Biochemist: A tryptophan on a strand, with helices and loops nearby, marks this site on the long-chain-fatty-acid--CoA ligase FadD13 from Actinomycetes.

The target is: MRIAGRIKDLVVRGGENISPREIEELLHTHPDIVDGHVIGVPDAKYGEELMAVVKLRNDAPELTIERLREYCMGRIARFKIPRYLWIVDEFPMTVTGKVRKVEMRQQALEYLRGQQ

The starting nanobody, numbered sequentially along its chain, is: EVQLVESGGGVVQPGGSLRLSCAASGFTFSIFGMSWVRQAPGKGPEWVSSIRQSGKSTLYADSVKGRFTISRDNSKNTLYLQMNSLRPEDTALYYCARDSNNGSFGPPEVSSQGTLVTVSS

Backbone model:
């Protein structure tokens, strides 16, 4: 339990080890974000980049990556600020209510390819 | 190959109704938000409406609020626009697009053809 996900969940961006949990805790403080997860996605320059996958409350205004980055500025180190944002209505879940991070990462990659 | 195919357009009198469809293929439809955009003759593109992935959250341009309803059926990979109380100013080529939210990167994806709606007496 205590070890199984921590080291494997790290994102390595430009040689920096980044814990998704630190960023996720900040996202949870955002008034419009109901739940948020951070994953690493492949990046040619940095090896991995940070992507925020967030669920907004139903009546929330549109959130852009620019507005999210503005929210994070001054609250977390710059290299930990997500580069990409994916707004979702649902996360892929196990029957016990845990996020299926491998499946979510696969969907996120398909989403990013569709944005380019 | 990503494809978006619009249908359901036509000629209708003011006050009439039409239902547009957008059939999607070549990508996982349910992971993208979708939009309707229209382009009237001689004018630039105008955003009409958007819908999030599950269909629970929708947004409308002020010019169409209360008259148009966007919806989607993820089991059929299809996006819809129910247009009621149509006016001559709704005359346009209507097309669907996958939404983009990477901020300053890349424009929204634009469908290949669209479907023409003409509202005239």
């Amino acid at each position: 339990m205590r070890i199984a996900g921590r080291i494997k969940d790290l994102v390595v961006r430009g040689g920096e080890n980044i814990s998704p949990r630190e960023i996720e805790e900040l996202l949870h403080t955002h008034p419009d974000i109901v739940d948020g997860h951070v994953i690493g996605v492949p990046d040619a320059k940095y090896g991995e980049e940070l992507m925020a996958v967030v669920k907004l409350r139903n009546d929330a205004p549109e959130l852009t990556i620019e507005r999210l980055r503005e929210y994070c500025m001054g609250r977390i180190a710059r290299f930990k600020i997500p580069r990409y944002l994916w707004i979702v209505d649902e996360f892929p879940m196990t029957v016990t209510g845990k996020v299926r991070k491998v499946e979510m990462r696969q969907q996120a990659l398909e989403y990013l390819r569709g944005q380019q | 190959e990503v494809q978006l195919v619009e249908s359901g357009g036509g000629v209708v009198q003011p006050g009439g109704s039409l239902r547009l469809s957008c059939a999607a293929s070549g990508f996982t439809f349910s992971i993208f938000g979708m939009s309707w955009v229209r382009q009237a003759p001689g004018k630039g593109p105008e955003w009409v409406s958007s819908i999030r992935q599950s269909g629970k959250s929708t947004l409308y341009a002020d010019s169409v609020k209360g008259r148009f309803t966007i919806s989607r059926d993820n089991s059929k990979n299809t996006l819809y626009l129910q247009m009621n109380s149509l006016r001559p100013e709704d005359t346009a080529l209507y097309y669907c697009a996958r939404d983009s939210n990477n901020g300053s990167f890349g424009p929204p994806e634009v469908s290949s053809q669209g479907t023409l709606v003409t509202v005239s007496s």

Structural biologist: All structures and binding effects here are computed, and would take experiments to confirm. Initially, binder T28, I31 and F32 meet the target around W86, E110 and Y111. Binder Q53 and S54 hydrogen-bond to target D89, while N101 reaches target L85, Y111 and Q115.

Biochemist: The first trial is S100I+N102G. Binder S100 hydrogen-bonds to target Q115, and N102 grazes target I65. Which direction does binding move?

Structural biologist: Upward, in the prediction, so this becomes the reference, the design we compare against and build on. I100 packs against target Q115, and G102's backbone hydrogen-bonds to target L85 and Y111. Binder N101 gains packing with target I65 and Y84. Glycine may let the loop settle closer, though the changes share the credit.

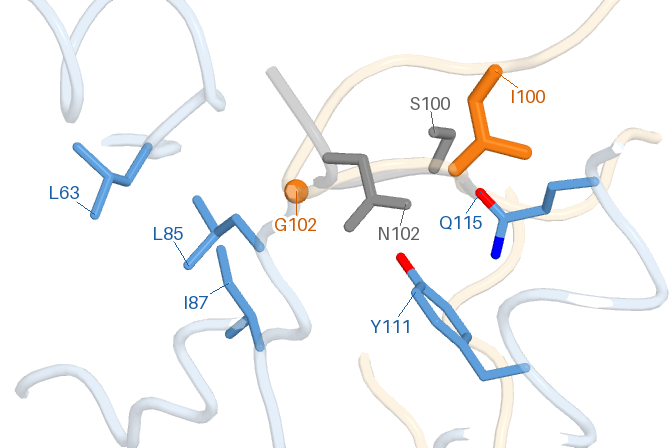
S100I+N102G near target L85, Y111 and Q115, with the old binder laid onto the new pose, old side chains gray, new ones orange and target residues blue. The close-ups each come from a single predicted structure, whose polar contacts are dashed; a bond that most other predictions lack is treated as absent in the text.

Biochemist: Binder I31 contacts target W86, Q107, E110 and Y111, while K56 brushes target E90. Is I31T+K56R likely to hurt?

Structural biologist: Yes, it likely hurts badly, and no reliable pose emerges. Threonine may be too small and polar for that patch, but K56R could contribute.

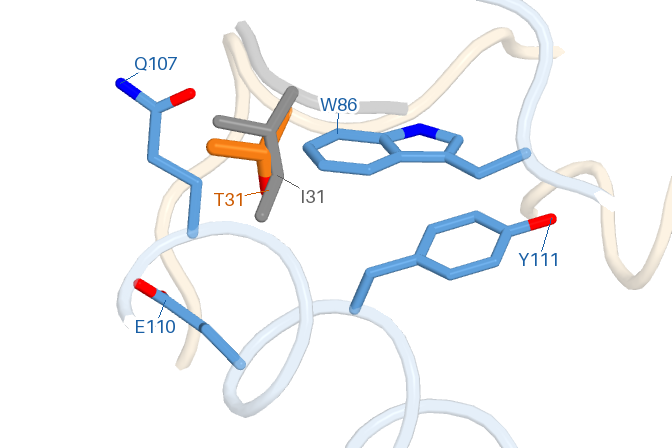
I31T beside target W86, Q107, E110 and Y111.

Biochemist: Binder F27 hardly meets target E110, and G102 pairs backbones with target L85. What is the expected outcome of F27R+G102Y?

Structural biologist: Greatly diminished predicted binding, with no dependable placement. Tyrosine may crowd the backbone pairing, and losing phenylalanine may unsettle the first binding loop.

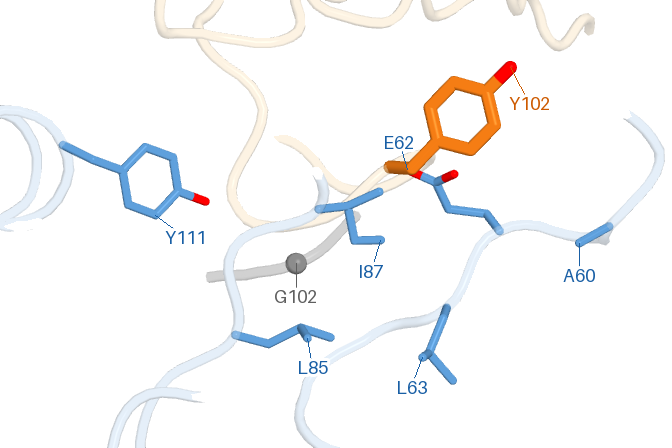
G102Y laid onto the earlier design's pose, near target E62, L63, L85 and I87.

Biochemist: Assess whether F27P+S104R damages binding. Binder F27 skims target E110, as S104 does target T64 and E66.

Structural biologist: It does; modelled binding suffers. Neither new residue holds a steady contact, and binder T28 loses its hydrogen bonding to target E110. Proline may distort the backbone next to T28, although its effect isn't isolated.

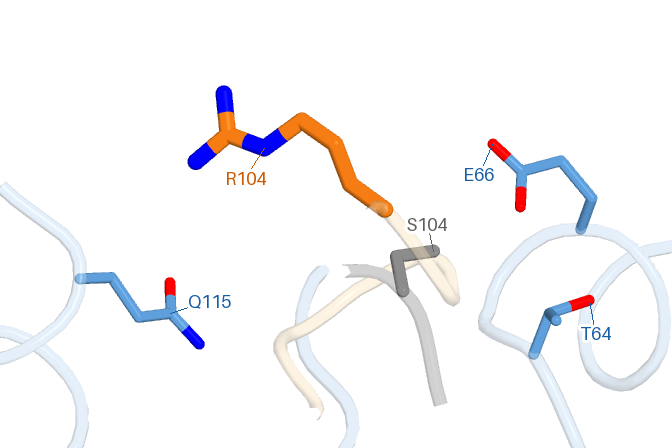
S104R with target T64, E66 and Q115.

Biochemist: Binder I31 bonds through its backbone to target W86 and rests against Q107, E110 and Y111. Binder G33 has no steady partner. Which way does I31L+G33R move binding?

Structural biologist: Upward, as computed, and both changes enter the reference. L31 keeps the backbone bond and packs against target W86 and E110. R33 forms a salt bridge with target E62 and lies against I87, while binder R52 gains a bond to target R57's backbone. Leucine's shape, arginine's reach or both may help.

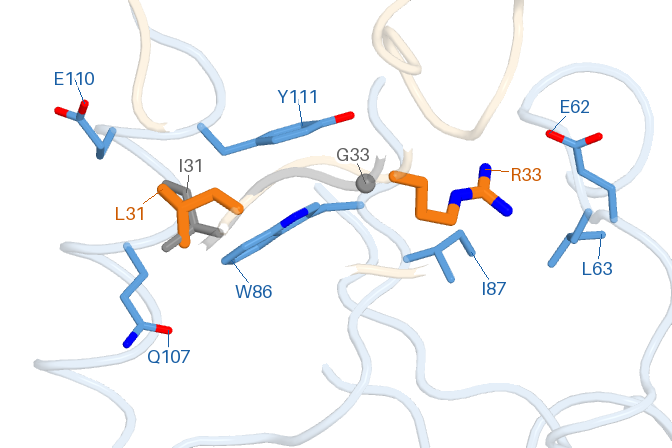
I31L+G33R among target E62, W86, I87 and E110.

Biochemist: G102N restores asparagine where the binder's glycine pairs with target L85. Is that likely to hurt the interaction?

Structural biologist: Yes, severely, by prediction, leaving the pose uncertain. The starting design accommodated asparagine, so I infer that the loop in its present surroundings has little room for a side chain.

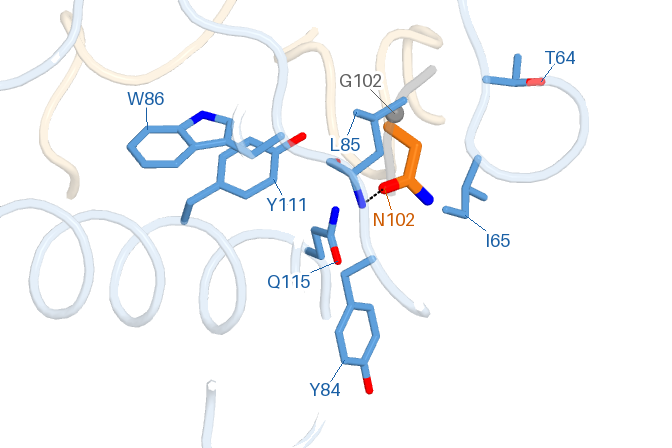
G102N near target I65, Y84, L85 and Y111.

Biochemist: Binder R52 lies against target L56 and hydrogen-bonds to target R57's backbone. What should we expect from R52K?

Structural biologist: Much weaker predicted binding. Lysine rests against target D89 instead, and binder G102 loses its pairing with target L85. The charge is unchanged, which suggests that arginine's reach and broad hydrogen-bonding group matter.

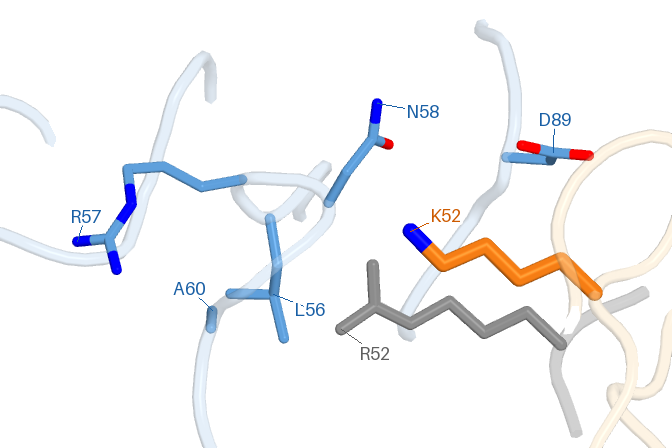
R52K with target L56, R57 and D89.

Biochemist: Binder Q53 hydrogen-bonds to target I87 and D89, and I100 leans on target Q115. Does Q53Y+I100S damage binding?

Structural biologist: It does; computed binding suffers greatly, with no convincing pose. Serine was accommodated at 100 initially, which casts some suspicion on the bulky tyrosine.

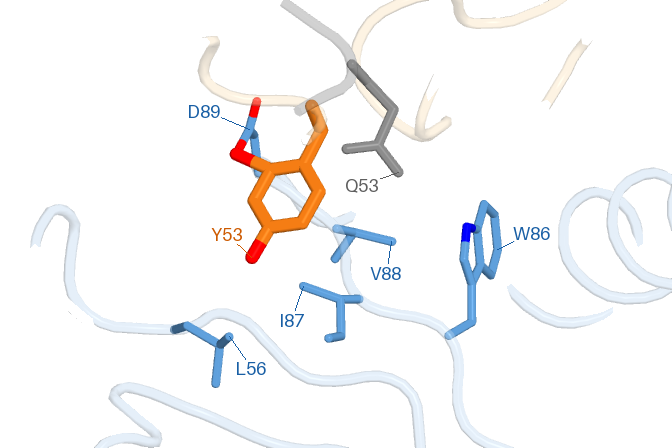
Q53Y beside target I87, V88 and D89.

Biochemist: Binder S54 hydrogen-bonds to target D89, and S57 just reaches target N58. Where does binding go with S54L+S57L?

Structural biologist: Sharply downward in the prediction, without a settled pose. Leucine cannot replace serine's hydroxyl bond, and greasy side chains probably suit these polar loops poorly.

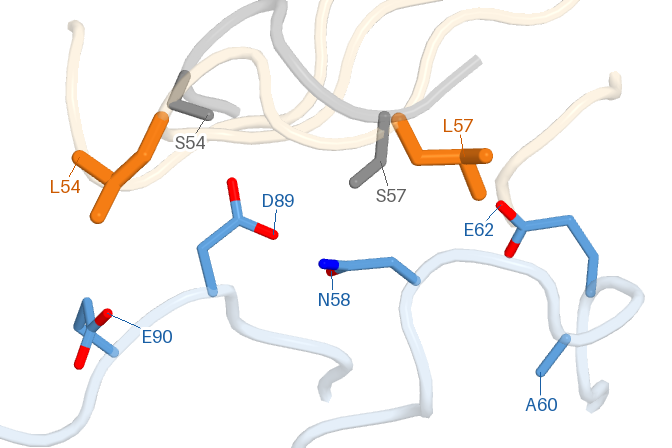
S54L+S57L near target N58, D89 and E90.

Biochemist: Binder F105 only grazes target E62. Is F105L likely to hurt?

Structural biologist: No, it is actually predicted to help, and it joins the reference. L105 has no lasting target contact. Elsewhere, binder L31 gains packing with target Y111, and binder R52 and Q53 add contacts with target D89, while G102 loses its bond to target L85. The benefit may be indirect; the local contacts don't explain it.

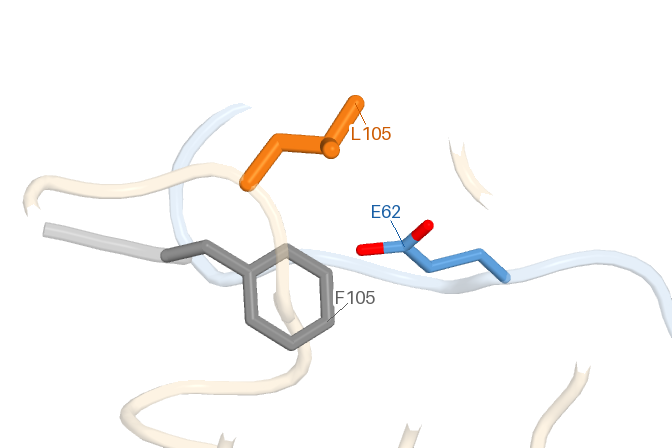
F105L with target E62.

Biochemist: Binder Q53 bonds to the backbone of target I87 and D89 and rests on V88. Binder D99's backbone bonds to target Y111. What is the expected outcome of Q53E+D99F?

Structural biologist: Binding is expected to fall steeply, and no trustworthy pose appears. Glutamate lacks glutamine's side-chain hydrogen-bond donor and brings negative charge toward target D89. That could explain it, though D99F may also disturb its loop.

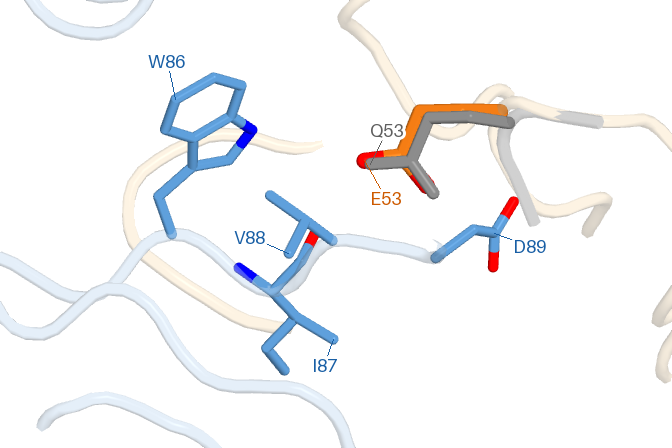
Q53E beside target W86, I87, V88 and D89.

Biochemist: Binder L31 sits against target W86, E110 and Y111, while N101 hydrogen-bonds to target I65, L85 and Y111. Assess whether L31M+N101T damages binding.

Structural biologist: It does, heavily, in the model, and the pose is unresolved. Threonine may fail to reach target L85's backbone as asparagine does, or flexible methionine may fit less snugly.

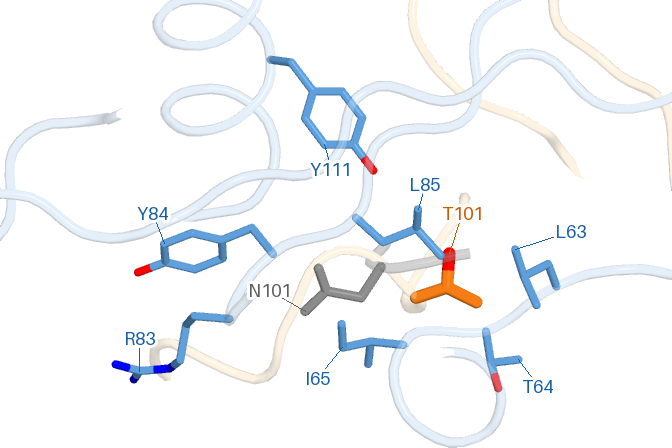
N101T among target I65, Y84, L85 and Y111.

Biochemist: L31I+G102N restores two starting residues. Binder L31 contacts target W86, E110 and Y111; G102 now only skims target E62, L63, T64, L85 and I87. Which direction does binding move?

Structural biologist: Far downward, by prediction, with no credible placement. G102N alone was already very costly, so this says little about isoleucine.

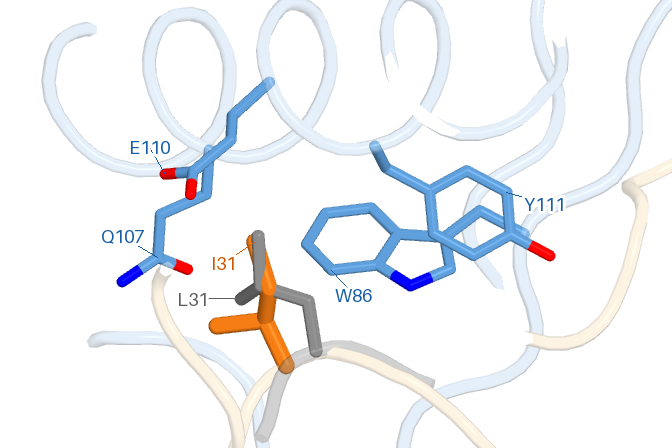
L31I with target W86, Q107, E110 and Y111.

Biochemist: Would Q53N+G102N hurt? It replaces that same glycine and shortens binder Q53, which lies along target I87, V88 and D89.

Structural biologist: Yes, the predicted loss is large, and the binder finds no clear pose. The shorter amide might miss the target backbone, but G102N could account for the result by itself.

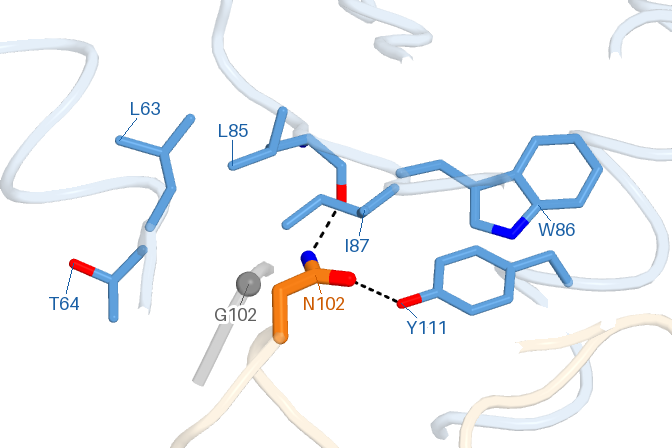
G102N near target L63, T64, L85 and I87.

Biochemist: Binder S54 bonds to target D89 through both backbone and side chain. What is expected of S54V?

Structural biologist: Probably diminished binding, the model says. Valine keeps the backbone bond and packs against D89, but the hydroxyl bond disappears, as does binder Q53's bond to that residue's backbone. The target's aspartate seems to prefer a small polar partner.

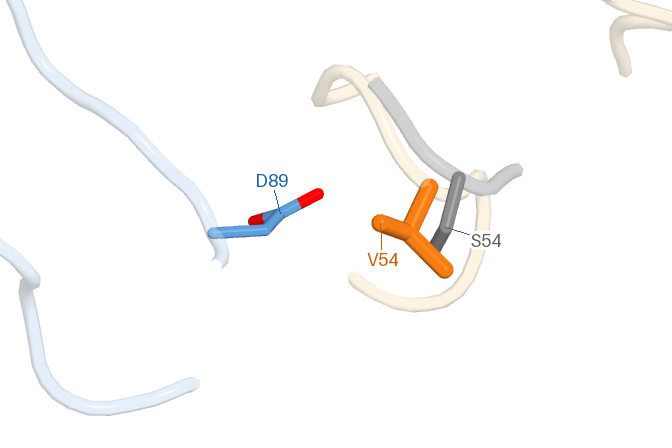
S54V beside target D89.

Biochemist: Binder R98 makes only glancing contact with target Q115. Assess whether R98N damages binding.

Structural biologist: It does; predicted binding suffers greatly. N98 gains a hydrogen bond to target G114's backbone, but binder T28 loses target E110, and binder R33 loses target I87. Arginine may support the arrangement of the binding loops despite scarcely meeting the target.

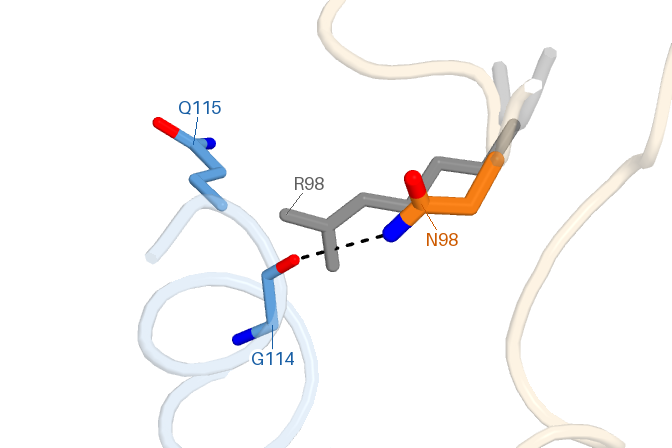
R98N with target G114 and Q115.

Biochemist: Binder R33 now rests on target I87. Which way does binding move with R33K?

Structural biologist: Steeply downward, as computed, with no reliable pose. Charge alone again seems insufficient, and arginine's flat end may pack in a way lysine cannot.

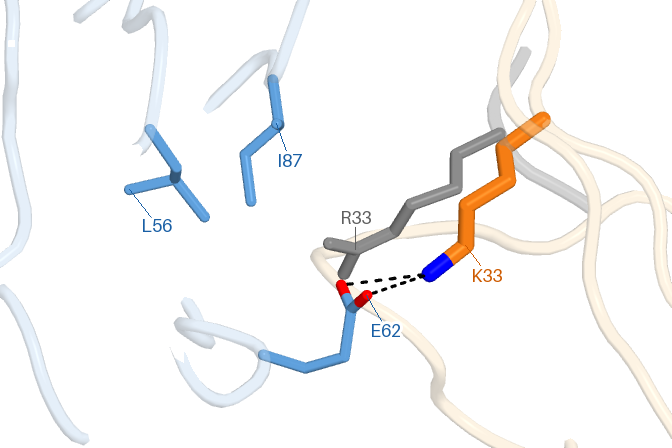
R33K near target L56, E62 and I87.

Biochemist: Binder R98 brushes target Q115, and G103 lightly meets target E62 and T64. Is R98Y+G103K likely to hurt?

Structural biologist: Yes, it is predicted to. Y98 packs against and bonds to target G114, while K103 contacts target T64 and forms a salt bridge with E66. However, binder R33 loses target I87, and binder S104 loses its bond to target E62. Both replacements of R98 coincide with lost R33 packing, so the new contacts may come at the cost of the existing fit.

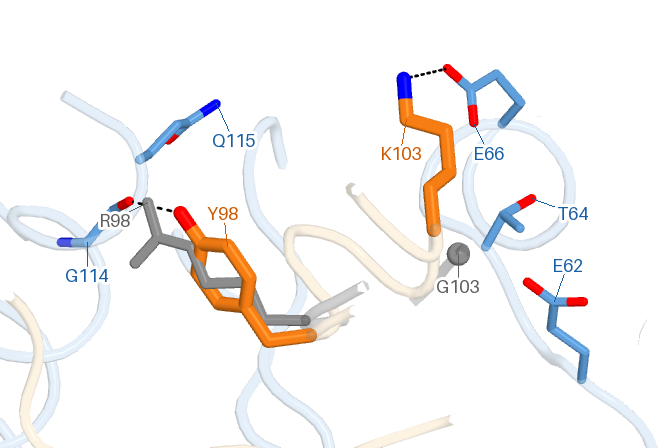
R98Y+G103K among target T64, E66, G114 and Q115.

Biochemist: Binder G26 grazes target R113. Binder R52 bonds to the backbone of target L56 and R57 and packs against L56 and D89. What is the expected outcome of G26V+R52W?

Structural biologist: Diminished binding is expected. V26 finds no steady partner, and W52 lies against target I87, V88 and D89. Binder K56 gains a salt bridge with target E90, but Q53 loses its bonding to target D89. Like lysine, tryptophan misses arginine's backbone bonds, a plausible cause, though G26V may contribute.

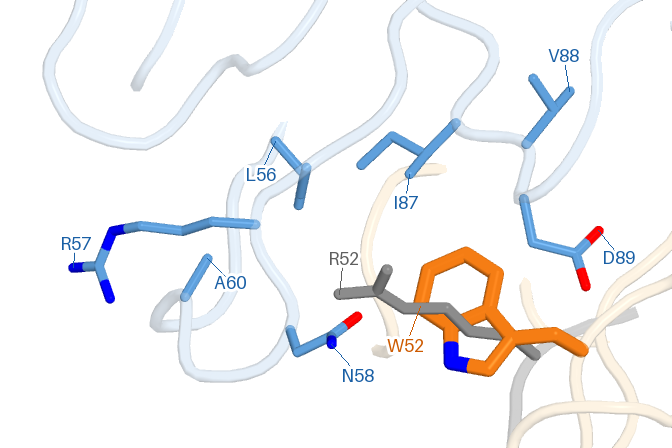
R52W with target L56, R57, I87, V88 and D89.

Biochemist: Which design comes out best overall?

Structural biologist: The one carrying I31L+G33R+S100I+N102G+F105L. Its predicted binding is far better than the start's, and its interface is modelled with confidence.

Its sequence is: EVQLVESGGGVVQPGGSLRLSCAASGFTFSLFRMSWVRQAPGKGPEWVSSIRQSGKSTLYADSVKGRFTISRDNSKNTLYLQMNSLRPEDTALYYCARDINGGSLGPPEVSSQGTLVTVSS

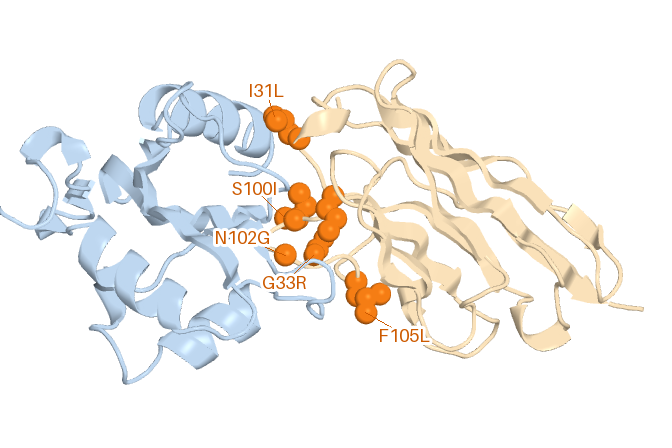
The whole final complex, with the target pale blue, the binder pale orange and side chains that differ from the start as orange spheres.

Biochemist: So what does this target want from a binder?

Structural biologist: The predictions favor hydrophobic packing beside well-placed hydrogen bonds, many to the target's backbone. For packing, they favor leucine at binder position 31 against target W86 and Y111, arginine at 33 against target I87, and isoleucine at 100 against target Q115, although each arrived with another change. For hydrogen bonds, they favor threonine at 28 for target E110, arginine at 52 for target L56 and R57, glutamine at 53 and serine at 54 for the target's I87 to D89 stretch, and asparagine at 101 for target I65 and L85.

They also favor arginine at 98, glycine at 102 and leucine at 105, despite little direct contact. They argue against lysine at 33 or 52, hydrophobic replacements at 54, added bulk at 102, and new contacts at the edge that cost established ones.